The target was a lipoyl-binding domain-containing protein from Vagococcus acidifermentans, and the site was a stretch of strands and loops crowded with glutamates, with a few nonpolar side chains among them. Burying a carboxylate strips away its water, so a binder must supply replacement partners while still fitting closely around the nonpolar groups.

Target sequence: MNDMKQQVTYPQLSQKSDKGMLVAWHKEVGQPVTAGEVLYEVETEKAVHQIESLYSGILAEVLKEEGEELTNGDILALIEEVVS

Starting antibody Fv: VH: EVQLQESGPSLVKPSQTLSLTCSVTGDSITGKAWSWIRKFPGNKLEYMGYIWSEEYKYYHPSLKSRISITRDTSKNQYYLQLNSVTTEDTATYYCARIPGRYWGQGTSVTVSS VL: DIVLTQSPATLSVTPGDSVSLSCRASQSVSSSLHWYQQKSHESPRLLIKYASTLLSGIPSRFSGSGSGTDFTLSINSVETEDFGMYFCQQRSGRLATFGGGTKLEIK

All structures and changes in binding described here came from computer prediction, with no experimental measurement. Numbering is sequential along each chain rather than by an antibody scheme. Binder residues carry VH or VL, and unprefixed residues belong to the target.

In the starting model, VH lay over M21 and the backbone of G67 and E69, while VL reached W25, E41, V48 and E66. Each variant was made from the best design so far, called the reference, and compared with it.

## VL S32K

The VL S32K variant scored about level with the starting design. The serine, in CDR-L1, had only grazed A24, whereas the longer, positive lysine formed a salt bridge with E41. VH Y56 also gained a hydrogen bond to S17. The cost of desolvating the charged pair may have offset its attraction, and the reference stayed unchanged.

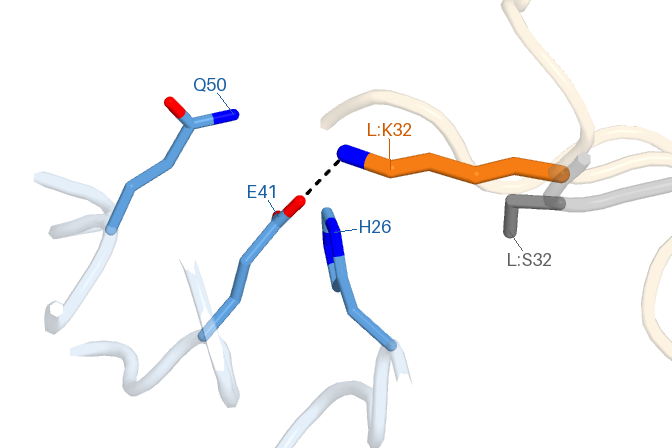
VL S32K near H26, E41 and Q50, with the old binder laid onto the new pose; the old side chain is gray, the new one orange and target residues blue. Each close-up shows one of several predicted models, with close polar atoms joined by dashes; the discussion ignores those that don't recur across predictions.

## VH A33L

Swapping VH A33 in CDR-H1 for leucine was predicted to be tolerated, without a gain. Leucine kept the contact with M21 and the backbone hydrogen bond to G67, but no longer packed against G67. VH Y56 gained hydrogen bonds to E43 and the T44 backbone, while VH Y50 and VH P99 lost packing and VH D27 came near the like-charged E68. These changes seemed to cancel, and alanine stayed.

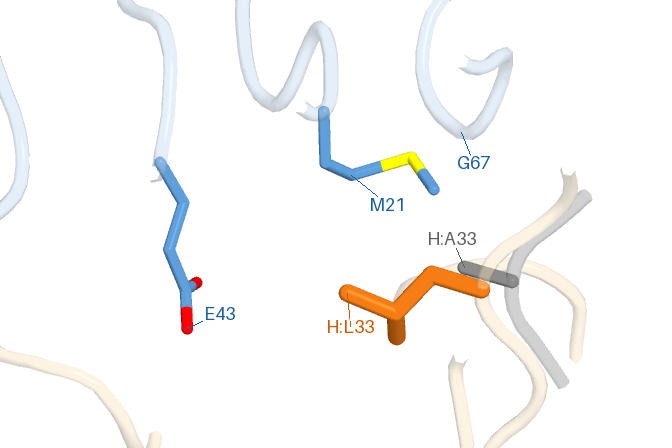
VH A33L with target residues M21, E43 and G67.

## VL R91F

With VL R91F, predicted affinity fell. The CDR-L3 arginine had formed a salt bridge with E66, and phenylalanine offers a carboxylate neither positive charge nor a hydrogen bond donor. Losing that partner is a plausible cause, although the variant gave no reliable pose to inspect. The swap was dropped.

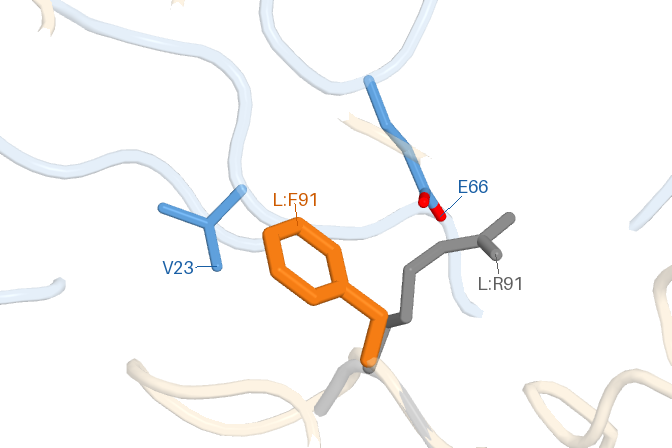
VL R91F laid onto the earlier design's pose, beside V23 and E66.

## VH W52F

VH W52F scored far below the reference and was discarded. The tryptophan in CDR-H2 had rested against K19, G20, M21 and E69, and with phenylalanine the complex could not be modelled confidently. Aromatic character alone was apparently insufficient, perhaps because a single ring covers less surface and lacks the indole NH.

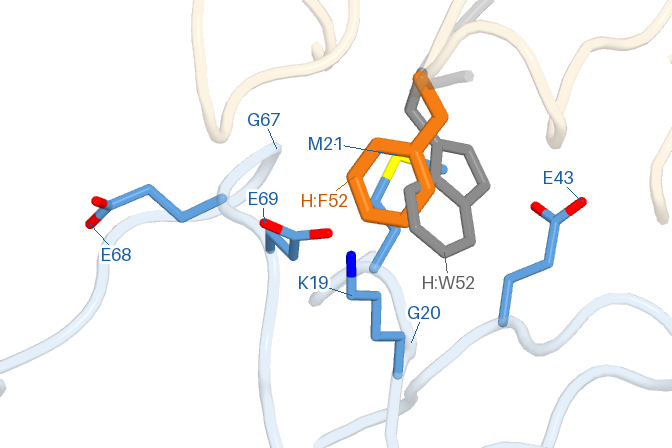
VH W52F with K19, G20, M21, E43 and G67 to E69.

## VL S92Y

The CDR-L3 swap VL S92Y was predicted to be severely damaging. Serine had hydrogen-bonded to E41. Tyrosine also has a hydroxyl, but holds it much farther from the backbone on a bulky ring, so it probably could not serve the same partner in the same space. No dependable pose emerged, and serine was retained.

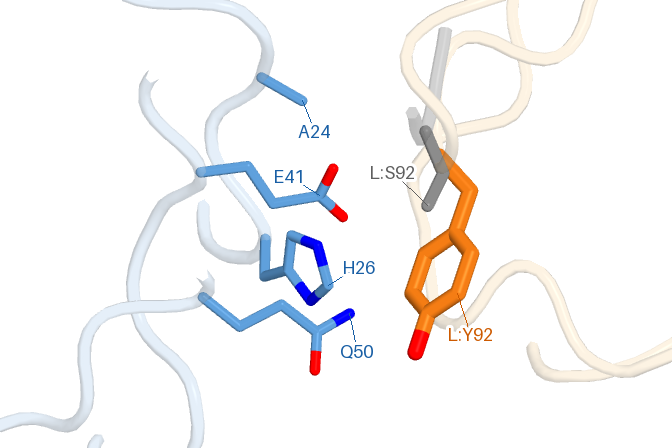
VL S92Y laid onto the earlier design's pose, near A24, H26, E41 and Q50.

## VL S30L

Predicted affinity was lower for VL S30L, which was not kept. This CDR-L1 serine had made only glancing contact with H26, and the leucine variant could not be placed on the target with confidence. So faint a contact does not explain the loss.

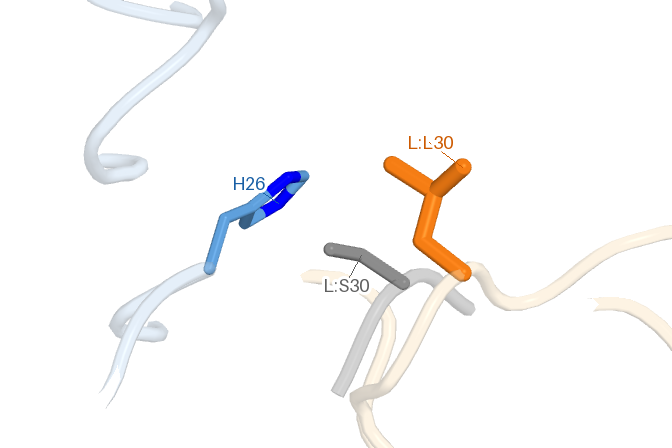
VL S30L laid onto the earlier design's pose, next to H26.

## VH G31V

VH G31V sent predicted affinity down sharply. The glycine in CDR-H1 had made a backbone-to-backbone hydrogen bond with E69, and the valine variant had no convincing binding geometry. Glycine permits close approach and backbone angles that a beta-branched residue resists, either of which could have mattered here. The reference kept its glycine.

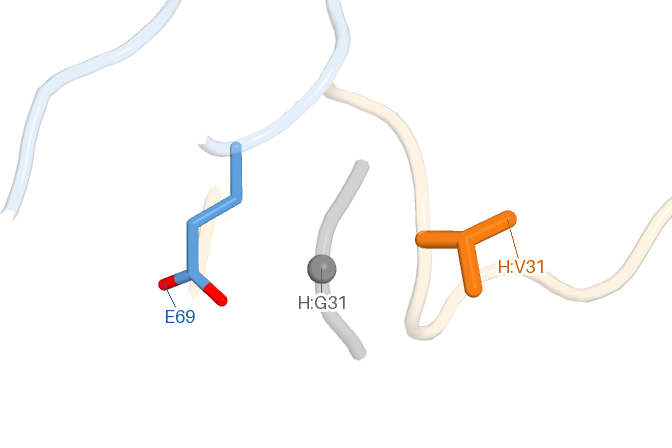
VH G31V with target residue E69.

## VH Y50H

VH Y50H scored far above the reference. The CDR-H2 tyrosine had packed against M21 and E43 and hydrogen-bonded to E43. Histidine kept both interactions with E43 and gave up M21. Elsewhere, VH W52 gained packing on T44, VH Y56 a hydrogen bond to S17, and VL R94 one to the K46 backbone. The smaller ring may have let the neighboring loops settle closer while still satisfying the carboxylate. This variant became the reference.

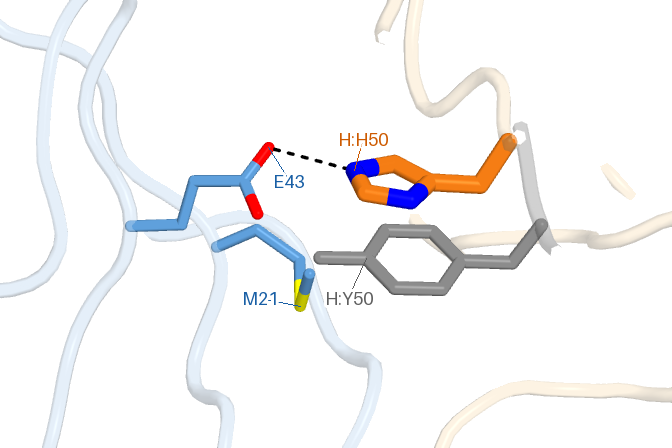
VH Y50H with M21 and E43.

## VL S52K

Predicted affinity was essentially unchanged by VL S52K. Neither serine nor lysine at this CDR-L2 position made a persistent contact with the target. Extra positive charge without a partner seemed to do little, even facing an acidic site, and the reference remained as it was.

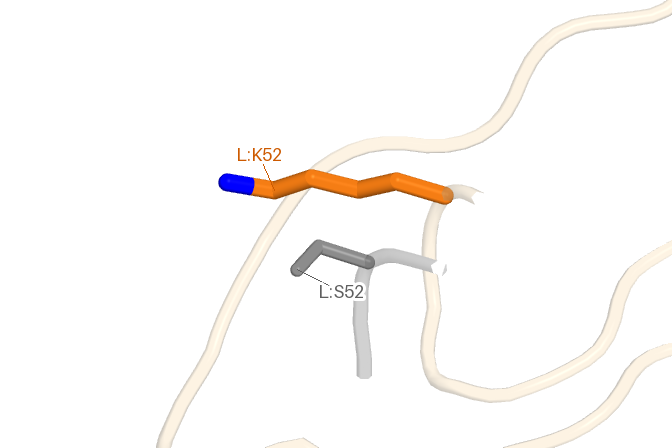
VL S52K, with no target residue close enough to be drawn.

## VH A33P

The VH A33P swap was predicted to be highly damaging and was rejected. In the reference, alanine touched M21 and shared a backbone hydrogen bond with G67; the proline variant yielded no trustworthy pose. Proline lacks an amide hydrogen and restricts the chain's conformation. Since leucine had preserved the bond and been tolerated, the backbone probably mattered more than side-chain size.

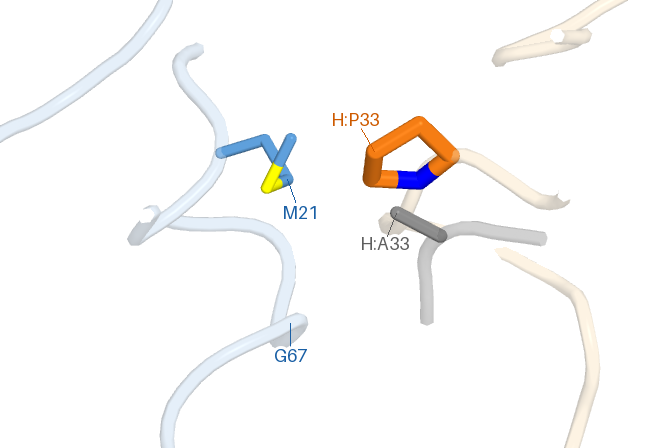
VH A33P laid onto the earlier design's pose, with M21 and G67.

## VH W52T

Predicted affinity fell steeply with VH W52T. In the current reference, tryptophan packed against K19, G20, M21, T44 and E69 and hydrogen-bonded to E43. Threonine can donate a hydrogen bond but is probably far too short to span that surface. The variant's placement was uncertain, and it was set aside.

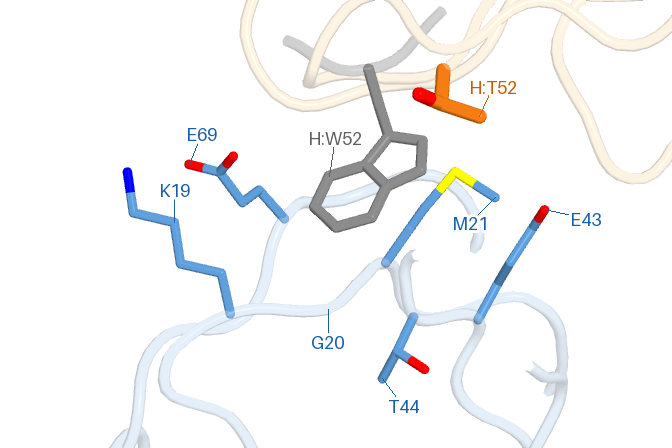
VH W52T among K19, G20, M21, E43, T44 and E69.

## VH W52Q

VH W52Q scored below the reference and was not adopted. Of the tryptophan's contacts, glutamine kept only M21, adding a hydrogen bond to the G67 backbone as the pose shifted. VH G31 exchanged its backbone partner E69 for E68, and VH A33 lost its bond to G67. VH K32 traded packing on E68 for a salt bridge with E65, while VH E55 approached the like-charged E69. The rearrangement appeared to compensate only partly for the missing indole.

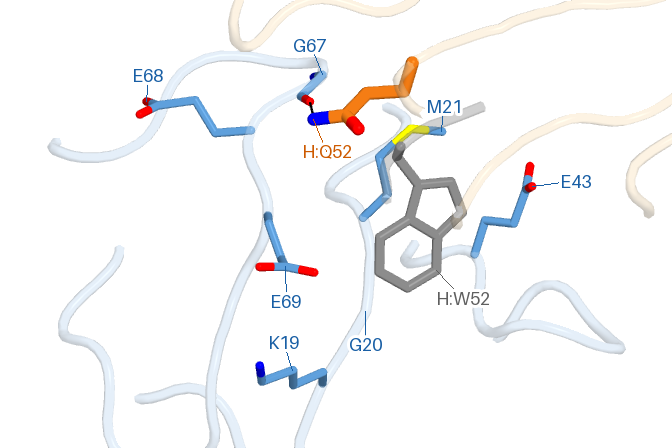
VH W52Q with K19, G20, M21, E43 and G67 to E69.

## VH I98F, VL S32K and VL S52K

Together, VH I98F, VL S32K and VL S52K were predicted to be advantageous. In CDR-H3, isoleucine had packed against M21 alone, while phenylalanine reached V23 too. VL K32 turned a marginal contact with E41 into a salt bridge, and VL K52 remained away from the target.

Each lysine had been neutral alone, which hints that wider nonpolar coverage helped. However, VH I98F was not tested by itself and VL S32K had been tried on an earlier reference, so the gain belongs to the combination. All three swaps were carried forward.

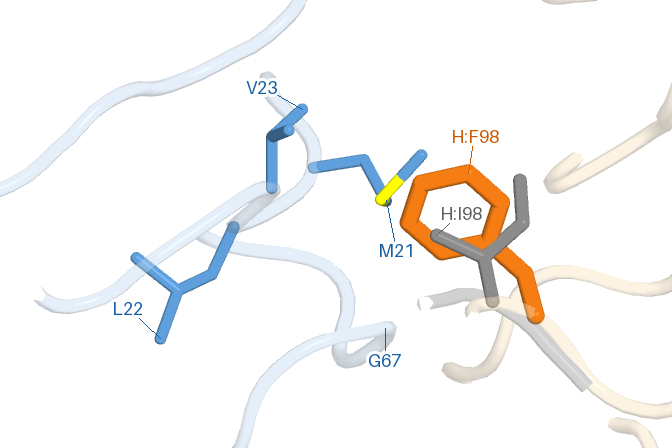
VH I98F with M21, L22, V23 and G67.

## VH P99S

Predicted affinity rose with VH P99S, giving a new reference. The CDR-H3 proline had packed against E66, whereas serine lay against E65 and hydrogen-bonded to it. Next door, VH F98 extended its packing to E66 and G67, and VL Y50 gained a hydrogen bond to the W25 backbone. Serine supplies donors that suit a carboxylate, and removing the proline ring may also have let the loop fit more closely.

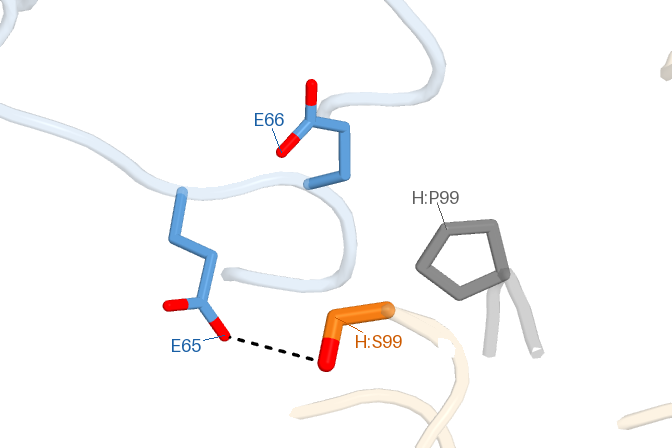
VH P99S beside E65 and E66.

## VH Y56N

VH Y56N was predicted to be tolerated, scoring much like the reference. The CDR-H2 tyrosine had hydrogen-bonded to S17 and packed against E45, while asparagine merely brushed T44 and E45. Those tyrosine contacts therefore seemed to contribute little. With nothing gained, the swap was not kept.

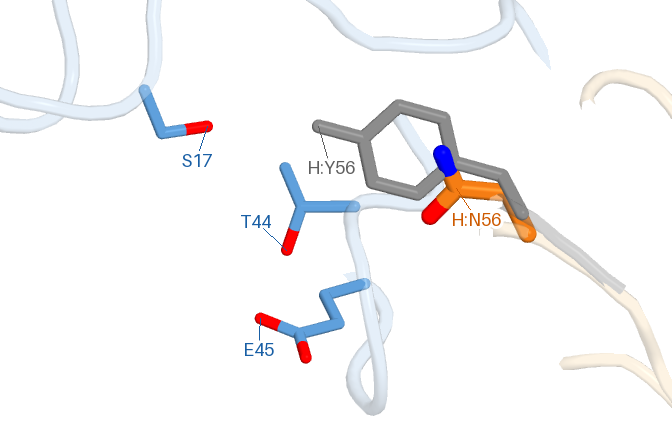
VH Y56N near S17, T44 and E45.

## VH W52D

Predicted affinity was much lower with VH W52D, and tryptophan stayed. Its broad packing and hydrogen bond to E43 gave way to a faint touch of M21. VH H50 lost its hold on E43, and VH A33 lost M21. VH K32 and VH S53 picked up packing on E68 and E69, respectively, but VH E54 drew near the like-charged E69. Aspartate probably added repulsion to the loss of coverage common to the smaller replacements.

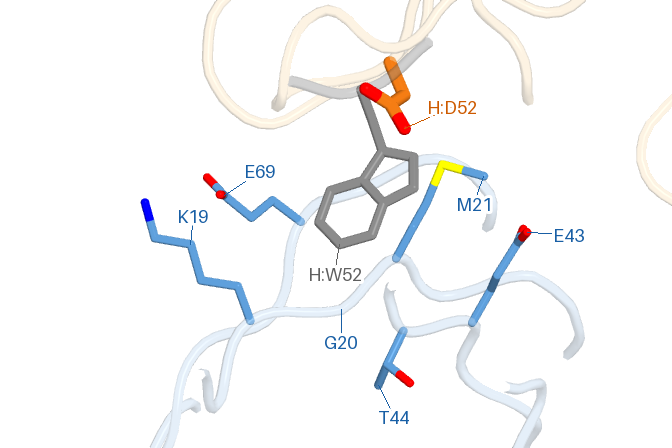
VH W52D among K19, G20, M21, E43, T44 and E69.

## VL K32H

The VL K32H variant scored on a par with the reference, which was retained. The lysine's salt bridge with E41 was replaced by histidine packing against H26. Like the earlier serine-to-lysine swap, this suggested that the bridge brought little net benefit and that the position accepted varied polar side chains.

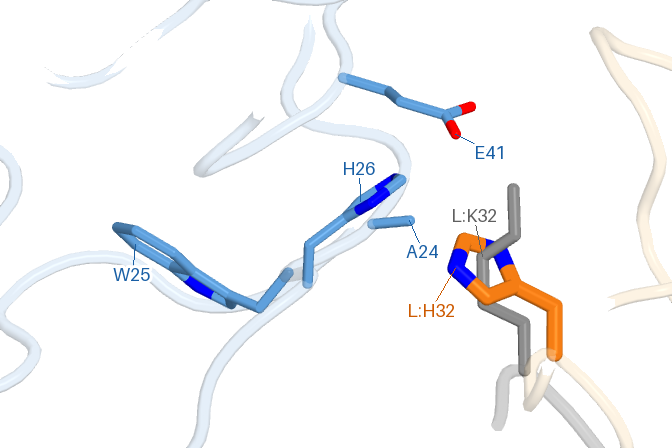
VL K32H with A24, W25, H26 and E41.

## VH F98L

With VH F98L, predicted affinity fell. Phenylalanine had covered M21, V23, E66 and G67, but leucine reached only M21, much as isoleucine had. New packing of VH Y56 against K19 did not make up the difference. This single swap supported the inference that the ring's breadth mattered beyond hydrophobicity alone, and phenylalanine was kept.

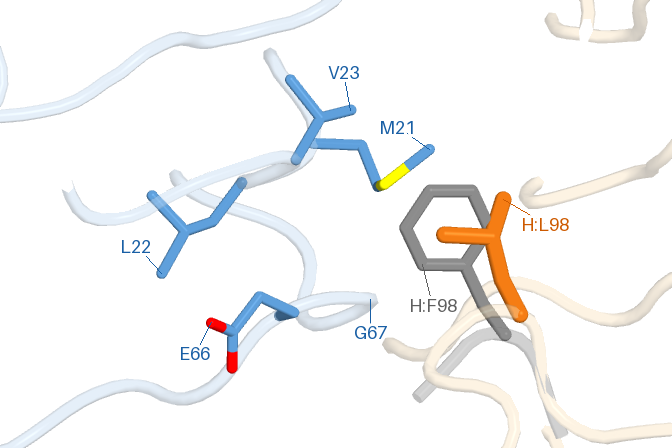
VH F98L with M21, L22, V23, E66 and G67.

## The resulting design

The best design carried VH Y50H, VH I98F, VH P99S, VL S32K and VL S52K. It scored far above the start, with a confidently predicted interface.

Final sequence: VH: EVQLQESGPSLVKPSQTLSLTCSVTGDSITGKAWSWIRKFPGNKLEYMGHIWSEEYKYYHPSLKSRISITRDTSKNQYYLQLNSVTTEDTATYYCARFSGRYWGQGTSVTVSS VL: DIVLTQSPATLSVTPGDSVSLSCRASQSVSSKLHWYQQKSHESPRLLIKYAKTLLSGIPSRFSGSGSGTDFTLSINSVETEDFGMYFCQQRSGRLATFGGGTKLEIK

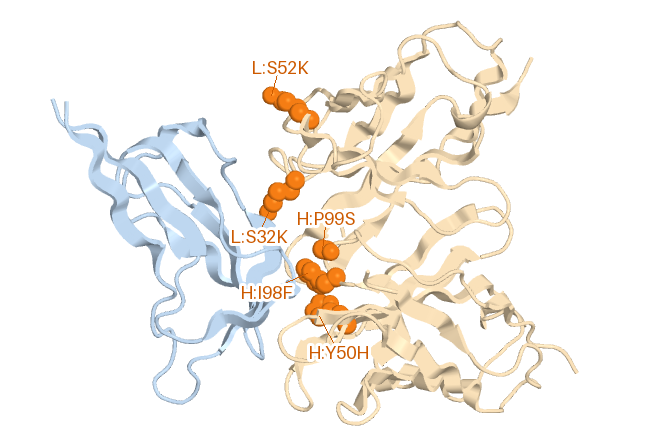
The whole final complex, with the target pale blue, the binder pale orange and side chains that differ from the start as orange spheres.

## What this target wants

The predictions favored broad aromatic coverage around M21: tryptophan at VH 52, spanning K19 to M21 and reaching E43, T44 and E69, and phenylalanine at VH 98, extending to V23, E66 and G67. Every smaller residue tried at either position scored lower. They also favored backbone pairing with E69 and G67, through glycine at VH 31 and a residue with a free amide NH, such as alanine or leucine, at VH 33.

The glutamates were best served in the models by compact hydrogen bond donors, with histidine at VH 50 for E43 and serine at VH 99 for E65, which also formed a salt bridge with VH R97. Serine at VL 92 and arginine at VL 91 were preferred to the aromatics tried, although the arginine's final contact was packing on V23 rather than its initial bridge to E66. That glutamate was hydrogen-bonded by VL Y50.

VL 32, VL 52 and VH 56 were permissive, and added positive charge alone gave no predicted gain. The predictions argued against bulk at VH 31, VL 30 and VL 92, proline at VH 33, and any of the tested replacements for VH W52, including an acid facing this already acidic surface.